Substitutions in a minibinder against a cyclic nucleotide-binding protein

The target is a cyclic nucleotide-binding domain-containing protein from Nitrospiria.

Target sequence: MNSSVRDIMLQIKKEGGFFRVFSEEEIGLTSTYFTISEYPAGSVPAKPGEPLNLMGIMVSGEAIYEEETDLKGKLIVQARMTRGSTLAHPSMFGAKPPPVRVFLPKDSVFLVIDKASFELFLKKHPEIGVKFQQELIRVLFIRLRNYAARFAGVS

Starting binder: MSRRARRKRRAIARLYRLFPDYQDRFAELAERGASVDEYLDLTSDFFRKFAGDADSLSPLLFQL

Modelled complex:
Amino acid sequence: MNSSVRDIMLQIKKEGGFFRVFSEEEIGLTSTYFTISEYPAGSVPAKPGEPLNLMGIMVSGEAIYEEETDLKGKLIVQARMTRGSTLAHPSMFGAKPPPVRVFLPKDSVFLVIDKASFELFLKKHPEIGVKFQQELIRVLFIRLRNYAARFAGVS
Amino acid sequence: MSRRARRKRRAIARLYRLFPDYQDRFAELAERGASVDEYLDLTSDFFRKFAGDADSLSPLLFQL
């Protein structure tokens, strides 16, 4: 239900999440491009090396991000994500699909937007689209800095 | 240091340079009053470079 997507985004804004810099009007327009997707426990919405062309925001549940290695197809857990976390498959931006699996150990609910809808959103609402992408870039900087600190051993 | 760790350090260094480059180009667009389409092109180019240059770090996009 479209009103329920809008209400979820407004609640994420209220919680200080991704939409904190968006107005209620901007959320209203943005919400029309997302849908609600429900995944049962045990689902694998992203498989290693396969394009997905999807971006999502977790509403409830849990996602485990696992990277495929060369050793006997072994997967190494990279992250666990919960409510408010975003999933932005690299294929959304034209990148090669990475060797990463997304596994859902619990029933999970996402707000999702596919690549075609995201491109239409950017075309129809370019000012909102720039704001959306700038927020993604800011989060990426924070995550890169935190990730780099782990590998520098001091920073 | 392992080969995997060295590749990740080099990838991190390359990705770090993308942010100040983006910030400088964004400021240039703002100063000359560029069109919204130019801003969209800039941000899309950033993501393409980030995702394409971050083979070992592409999972960061999954964790947004």

All structures and binding outcomes here are computer predictions, not measurements.

1. Changing the binder's phenylalanine 46 to valine and serine 58 to methionine would impair predicted recognition of the target. True? True, it is impaired, so the starting design remains the parent sequence. In the second helix, Val46 keeps target Ile137 and adds Phe141, while Met58, in the tail loop, only grazes target Pro90. Binder Tyr16 loses target Phe141 and binder Phe19 loses target Leu140, so the hydrophobic contacts seem reshuffled to no advantage.

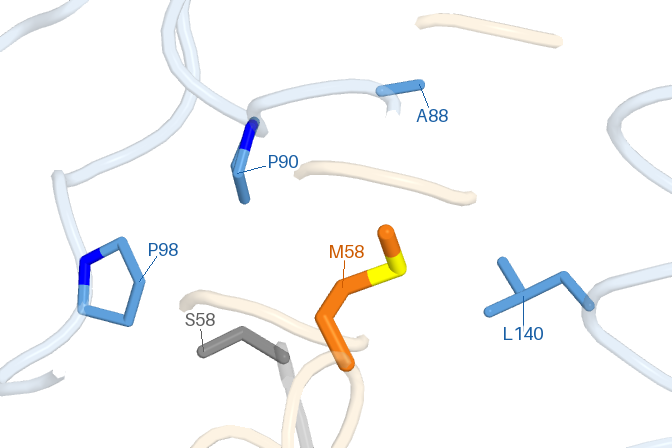
Serine 58 to methionine near target Pro90 and Pro98, with the old side chain gray, the new one orange and target residues blue. The close-ups each come from a single predicted structure, whose polar contacts are dashed; the text follows the consensus of the predictions, so the two can differ.

2. Would I regret ordering tyrosine 39 to asparagine with alanine 51 to phenylalanine? Probably; predicted binding gets worse. In the second helix, Asn39 still meets target Val130, and Phe51 lies against target Pro90, Phe93, Ala95 and Leu140, a patch that alanine hardly reached. The contacts do not explain the decline.

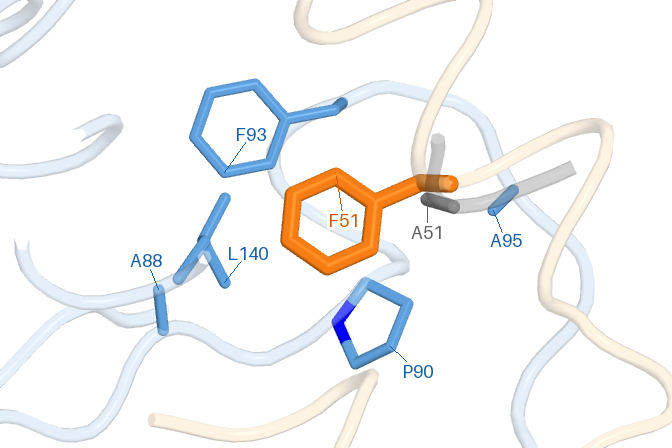
Alanine 51 to phenylalanine, with target Pro90, Phe93, Ala95 and Leu140.

3. Does tyrosine 16 to phenylalanine, with valine 36 to aspartate, raise predicted binding? It does, and this candidate becomes the parent sequence. Phe16, in the first helix, keeps target Phe141, Leu144 and Ala148 and adds Arg145. Shedding a hydroxyl may suit this largely nonpolar surface. Asp36 meets target Pro126 and Glu127 as valine did, and neither substitution can be credited alone.

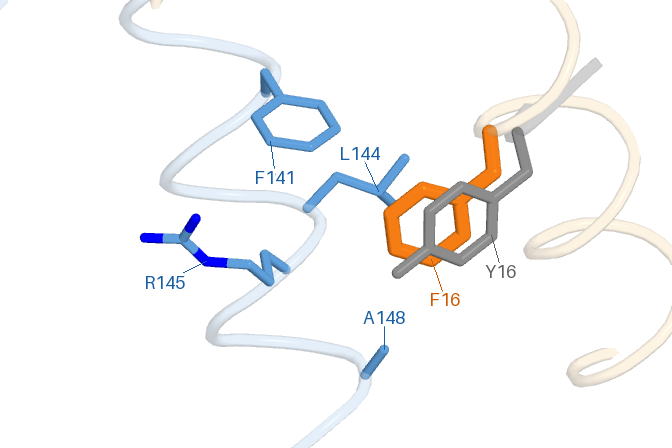
Tyrosine 16 to phenylalanine, with target Phe141, Leu144, Arg145 and Ala148.

4. Leucine 40 to glutamine, aspartate 55 to tyrosine and leucine 57 to valine would impair predicted recognition. True? Not true; it improves, and all three pass into the parent sequence. Gln40 trades nonpolar contacts with target Leu122, Pro126 and Val130 for a hydrogen bond to target Gln133. Tyr55 rests against target Pro98, a favorable kind of ring pairing, where aspartate only brushed Lys96. In the loop, Val57 contacts target Tyr147 and hydrogen-bonds to it through the backbone. Any of these could contribute.

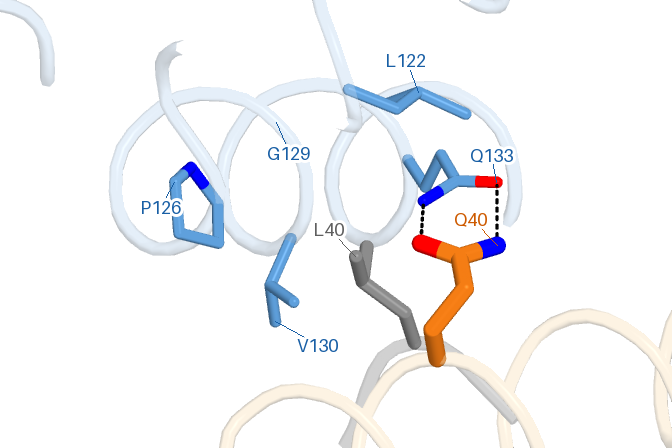
Leucine 40 to glutamine, with target Leu122, Pro126, Val130 and Gln133.

5. Is phenylalanine 26 to glutamine, with valine 57 to phenylalanine, an order I'd regret? Very likely; predicted binding gets far worse. Phe26 in the first helix covered target Val130 and Gln134, whereas glutamine scarcely reaches Gln134. Phe57 finds no stable partner, losing the backbone hydrogen bond to target Tyr147. Its ring may be too bulky for this spot.

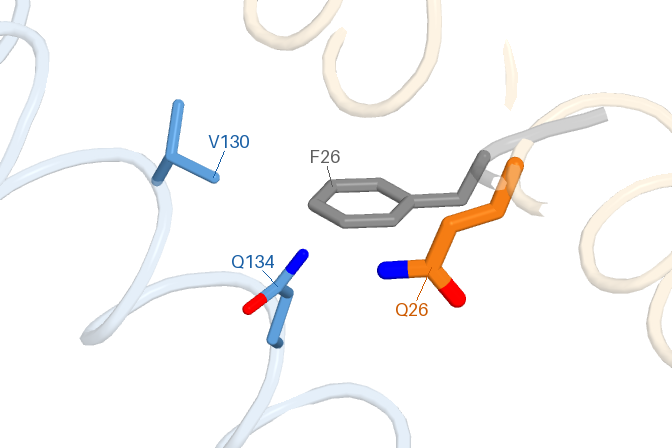
Phenylalanine 26 to glutamine, with target Val130 and Gln134.

6. Do phenylalanine 19 to lysine, leucine 61 to phenylalanine and glutamine 63 to alanine raise predicted binding? They don't; they lower it sharply. Phe19 in the first helix touched target Ile137, Leu140 and Phe141, and lysine keeps only Phe141, its charge probably ill suited to that oily patch. In the loop, Phe61 retains leucine's partners. Ala63 loses target Pro90, and its backbone hydrogen bond moves from target Arg143 to Tyr65.

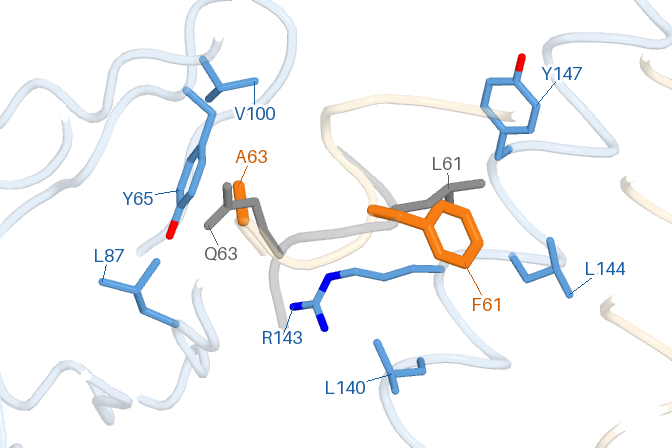
Glutamine 63 to alanine and leucine 61 to phenylalanine, with target Tyr65, Arg143, Leu144 and Tyr147.

7. Alanine 5 to arginine, phenylalanine 47 to leucine and glutamine 63 to glycine would impair predicted recognition. True? True, it is impaired. Arg5 gains a hydrogen bond to the backbone of target Phe151. However, Leu47 in the second helix keeps target Phe93, Gln133, Leu136 and Ile137 but falls short of Leu140. Gly63 gives up target Pro90 and Arg143, holding only a backbone bond to Tyr65. The smaller residues may cost more than arginine adds.

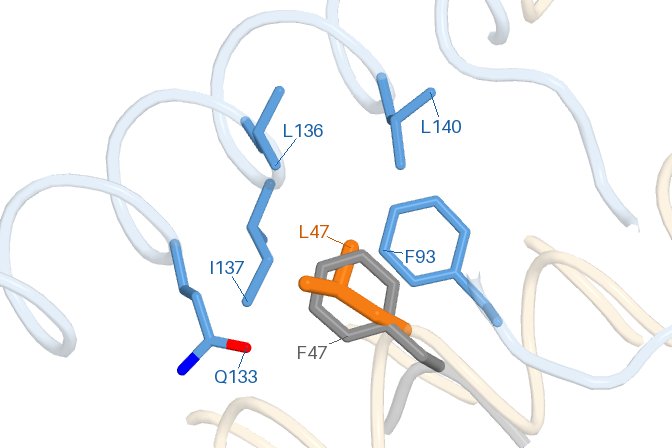
Phenylalanine 47 to leucine, with target Phe93, Gln133, Leu136, Ile137 and Leu140.

8. Would I regret ordering arginine 14 to threonine, leucine 61 to phenylalanine and leucine 64 to glycine? Very likely; predicted binding is far worse, and the model cannot place the binder reliably. Arg14 had no lasting target contact, but the terminal Leu64 lay against target Ala88 and Leu140. Removing that side chain plausibly loosens the tail, though there are no trustworthy new contacts to check.

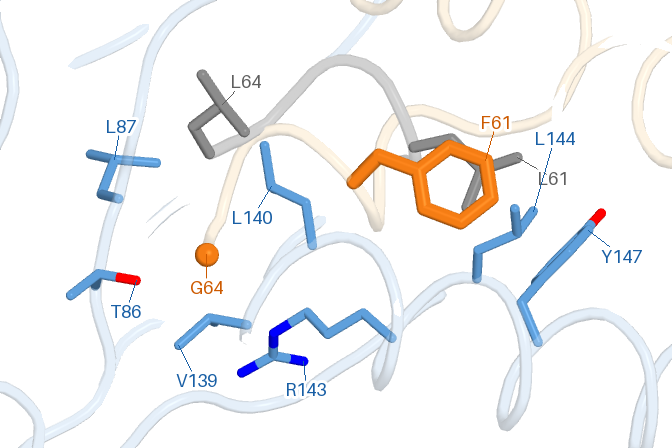
Leucine 64 to glycine and leucine 61 to phenylalanine, with target Val139, Leu140, Leu144 and Tyr147.

9. Does phenylalanine 19 to lysine, with leucine 61 to phenylalanine, raise predicted binding? It doesn't; it lowers it greatly. Lys19 again loses target Ile137 and Leu140, and Phe61 now keeps target Leu144 but loses Arg143 and Tyr147. The drop in candidate 6 therefore did not require the substitution at position 63.

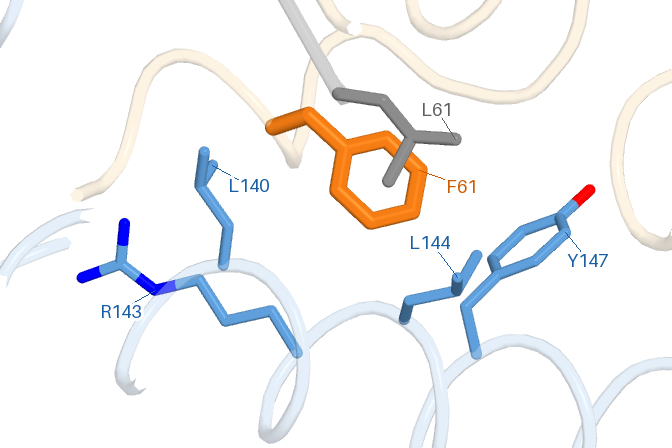
Leucine 61 to phenylalanine, with target Leu140, Arg143, Leu144 and Tyr147.

10. Phenylalanine 19 to lysine with glutamine 63 to alanine would impair predicted recognition. True? True, and severely. Lys19 holds only target Phe141, and Ala63 only target Tyr65. Lysine is common to candidates 6, 9 and 10, making it the likeliest cause, although it is never tried alone.

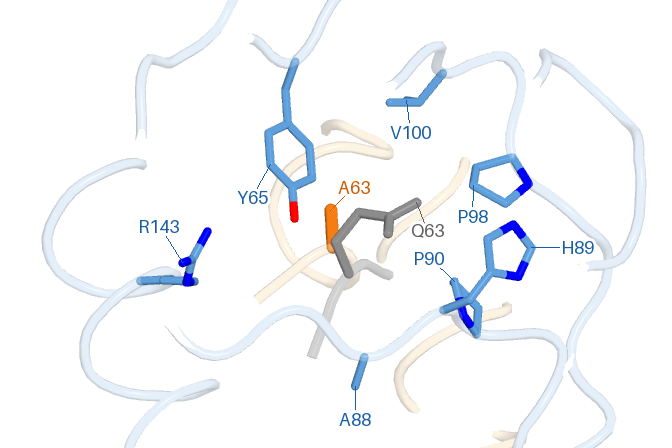
Glutamine 63 to alanine, with target Tyr65, Pro90 and Arg143.

11. Is proline 59 to valine, with phenylalanine 62 to tyrosine, an order I'd regret? Very likely; predicted binding falls steeply. Val59 leaves target Glu67, Pro99 and Val100 for Tyr65 and Gln78. Tyr62 reaches well beyond phenylalanine's lone partner, target Pro90, and hydrogen-bonds to target His89 and Tyr65. Yet the binder shifts, and its Tyr22, Phe26 and Phe47 each lose a contact. The tail's gains may come at the helices' expense.

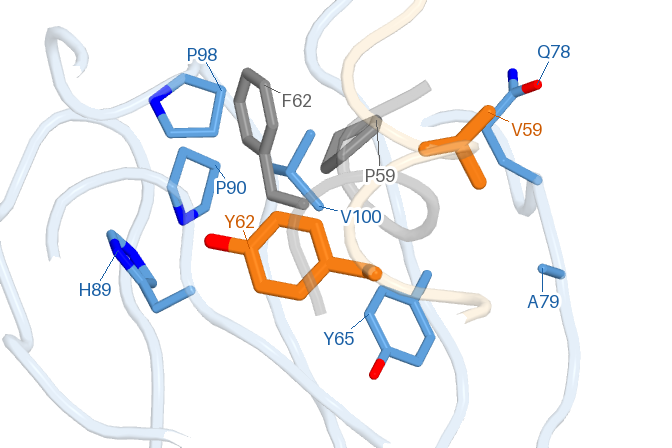
Phenylalanine 62 to tyrosine and proline 59 to valine near target Tyr65, Gln78, His89 and Pro90, with the old binder overlaid on the new pose.

12. Do phenylalanine 16 to tyrosine and phenylalanine 46 to tyrosine raise predicted binding? They don't; they lower it a great deal. Tyr16 loses target Arg145 and Ala148, and Tyr46 leaves target Ile137 without finding another partner. Binder Lys8 and Ile12 also lose target Phe151. The hydroxyls may be unwelcome on these nonpolar surfaces, consistent with candidate 3.

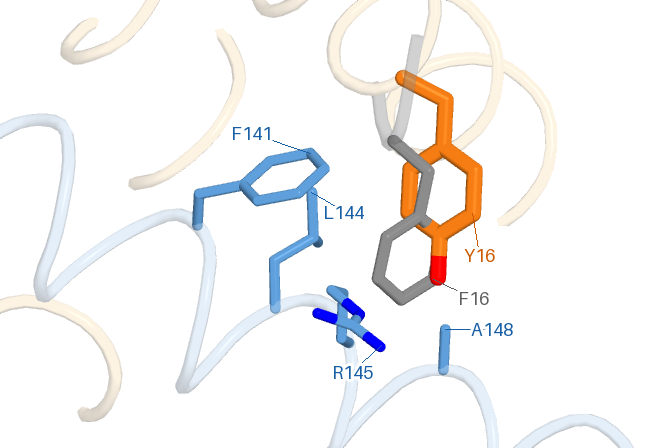
Phenylalanine 16 to tyrosine, with target Phe141, Leu144, Arg145 and Ala148.

13. Leucine 18 to isoleucine, phenylalanine 47 to leucine and phenylalanine 62 to tyrosine would impair predicted recognition. True? True, it is greatly impaired. Position 18 has no steady target contact either way, and Leu47 again misses target Leu140. Tyr62 adds target Tyr65, Ala88 and Pro98, but once more the binder moves, suggesting that this tyrosine fits poorly in the parent's arrangement.

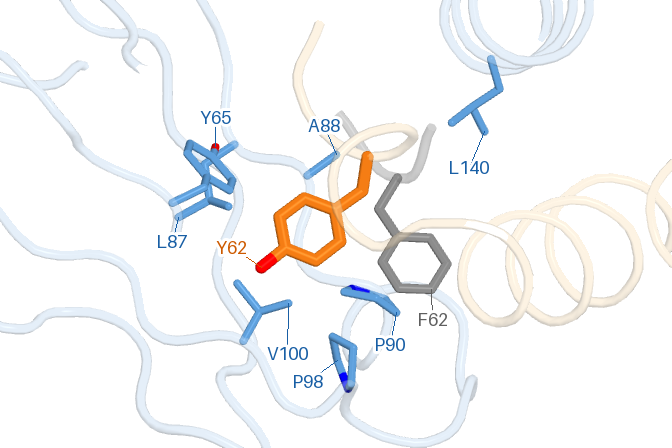
Phenylalanine 62 to tyrosine near target Tyr65, Ala88, Pro90 and Pro98, with the old binder overlaid on the new pose.

14. Would I regret ordering tyrosine 55 to leucine, serine 58 to glycine and phenylalanine 62 to glutamine? Very likely; predicted binding is far worse, with no dependable placement on the target. The original residues touched target Pro98, Tyr147 and Pro90, respectively. Removing both rings that face prolines while making the loop more flexible may leave the tail unanchored.

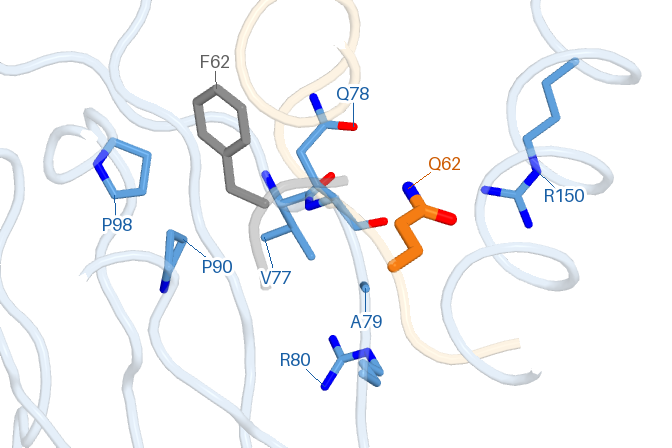
Phenylalanine 62 to glutamine near target Gln78, Pro90 and Pro98, with the variant overlaid on the earlier design's pose.

15. Do arginine 9 to methionine, tyrosine 22 to phenylalanine and glutamine 40 to asparagine raise predicted binding? They don't; they lower it sharply. Met9 still touches target Phe151, and Asn40 preserves the hydrogen bond to target Gln133. Phe22, in the first helix, keeps target Ile137 but loses Gln134. So small a contact change hardly explains so large a drop.

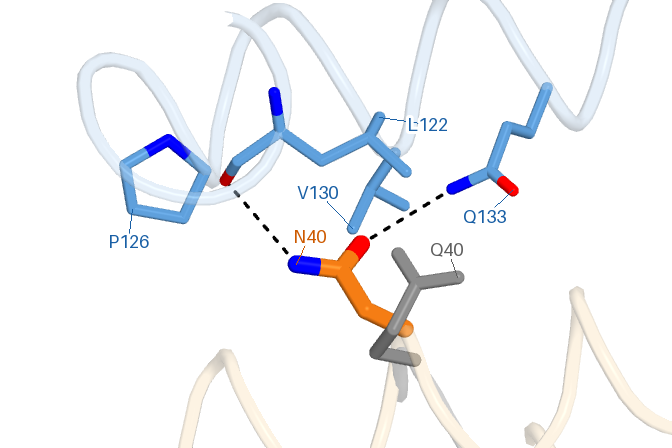
Glutamine 40 to asparagine, with target Leu122, Pro126, Val130 and Gln133.

16. Phenylalanine 50 to tyrosine with phenylalanine 62 to tyrosine would impair predicted recognition. True? True, severely, and the binder's position becomes uncertain. Phe50 in the second helix met target Leu140, and Phe62 met target Pro90, neither of which offers a side-chain partner for a hydroxyl. Tyr62 accompanies a large decline for the third time, though always with other substitutions.

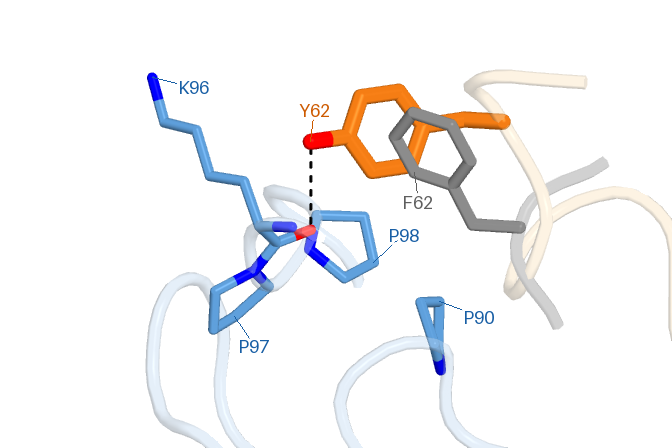
Phenylalanine 62 to tyrosine, with target Pro90, Lys96, Pro97 and Pro98.

17. Is arginine 9 to methionine, with leucine 60 to valine, an order I'd regret? Not really; predicted binding is about unchanged, and the parent sequence stays. Met9 keeps target Phe151, and Val60 in the loop keeps target Tyr65, Gln78 and Val100. That tolerance suggests the decline in candidate 15 came from position 22 or 40.

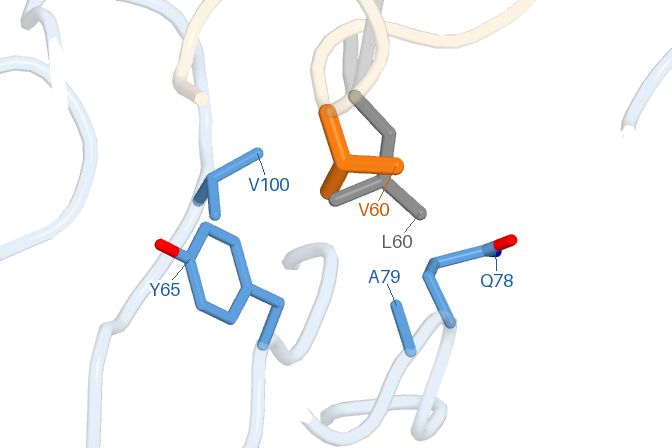
Leucine 60 to valine, with target Tyr65, Gln78, Ala79 and Val100.

18. Do leucine 60 to tyrosine and leucine 64 to phenylalanine raise predicted binding? They don't; it is essentially flat, so neither is kept. Tyr60 exchanges target Val100 for Ala79 and Arg143. Phe64 retains target Ala88 and Leu140, adds Thr86, Leu136 and Val139, and makes a backbone hydrogen bond to Tyr65. Both sites seem to have room for a ring, but the extra contacts bring no evident benefit.

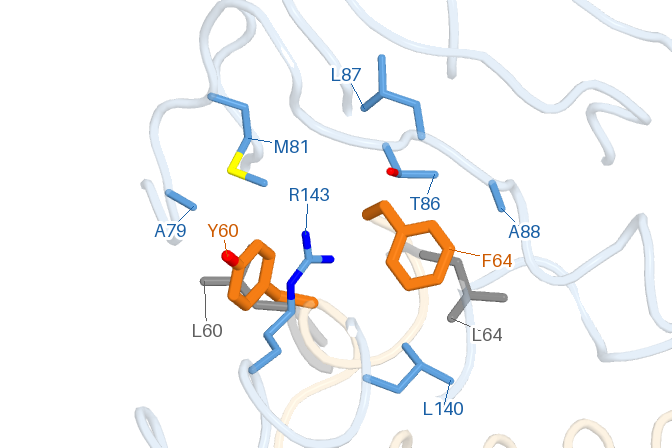
Leucine 64 to phenylalanine and leucine 60 to tyrosine near target Ala79, Thr86, Ala88 and Leu140, with the old binder overlaid on the new pose.

19. Tyrosine 22 to leucine with tyrosine 39 to phenylalanine would impair predicted recognition. True? True, and by a wide margin. Leu22 keeps target Ile137 but loses Gln134, as Phe22 did, while position 39 only skims target Val130 with either ring. Binder Phe26 and Pro59 also lose contacts. Tyrosine's polar tip may be what suits it to the spot beside target Gln134.

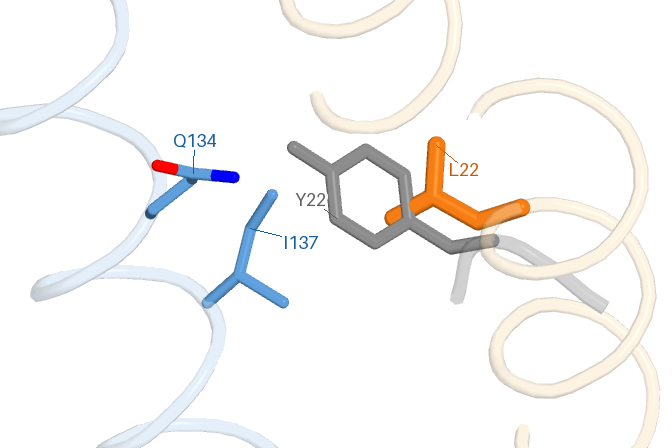
Tyrosine 22 to leucine, with target Gln134 and Ile137.

The best design is candidate 4, which is predicted to bind far better than the start, with a confidently modelled interface. It carries tyrosine 16 to phenylalanine, valine 36 to aspartate, leucine 40 to glutamine, aspartate 55 to tyrosine and leucine 57 to valine.

Final binder: MSRRARRKRRAIARLFRLFPDYQDRFAELAERGASDDEYQDLTSDFFRKFAGDAYSVSPLLFQL

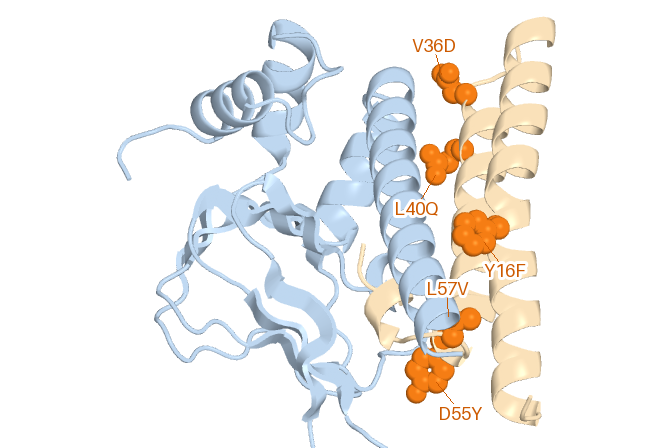
The final complex, with the target pale blue, the binder pale orange and the side chains that differ from the start as orange spheres.

What does this target want from a binder? The predictions favor hydrophobic cover along its helical face from Ile137 to Phe151, supplied by binder Ile12, Leu15 and phenylalanines 16, 19, 46, 47 and 50. Nearby, they favor Tyr22 and Phe26 beside target Gln134, and Gln40 hydrogen-bonded to target Gln133.

Toward the tail, they favor binder Tyr55 and Phe62 against target Pro98 and Pro90, compact Val57 and Leu61 at target Tyr147, and retention of Pro59 and Gln63. Position 64 seems to need a sizeable hydrophobic side chain, while positions 9 and 60 tolerate change.

Since substitutions always come in groups, the cautions are inferences. The predictions argue against a charge at binder position 19, hydroxyls on the rings at 16, 46, 50 and 62, smaller residues at 47 and 63, glycine at 64 and replacing Tyr22. They also disfavor extra tail contacts that displace the helices.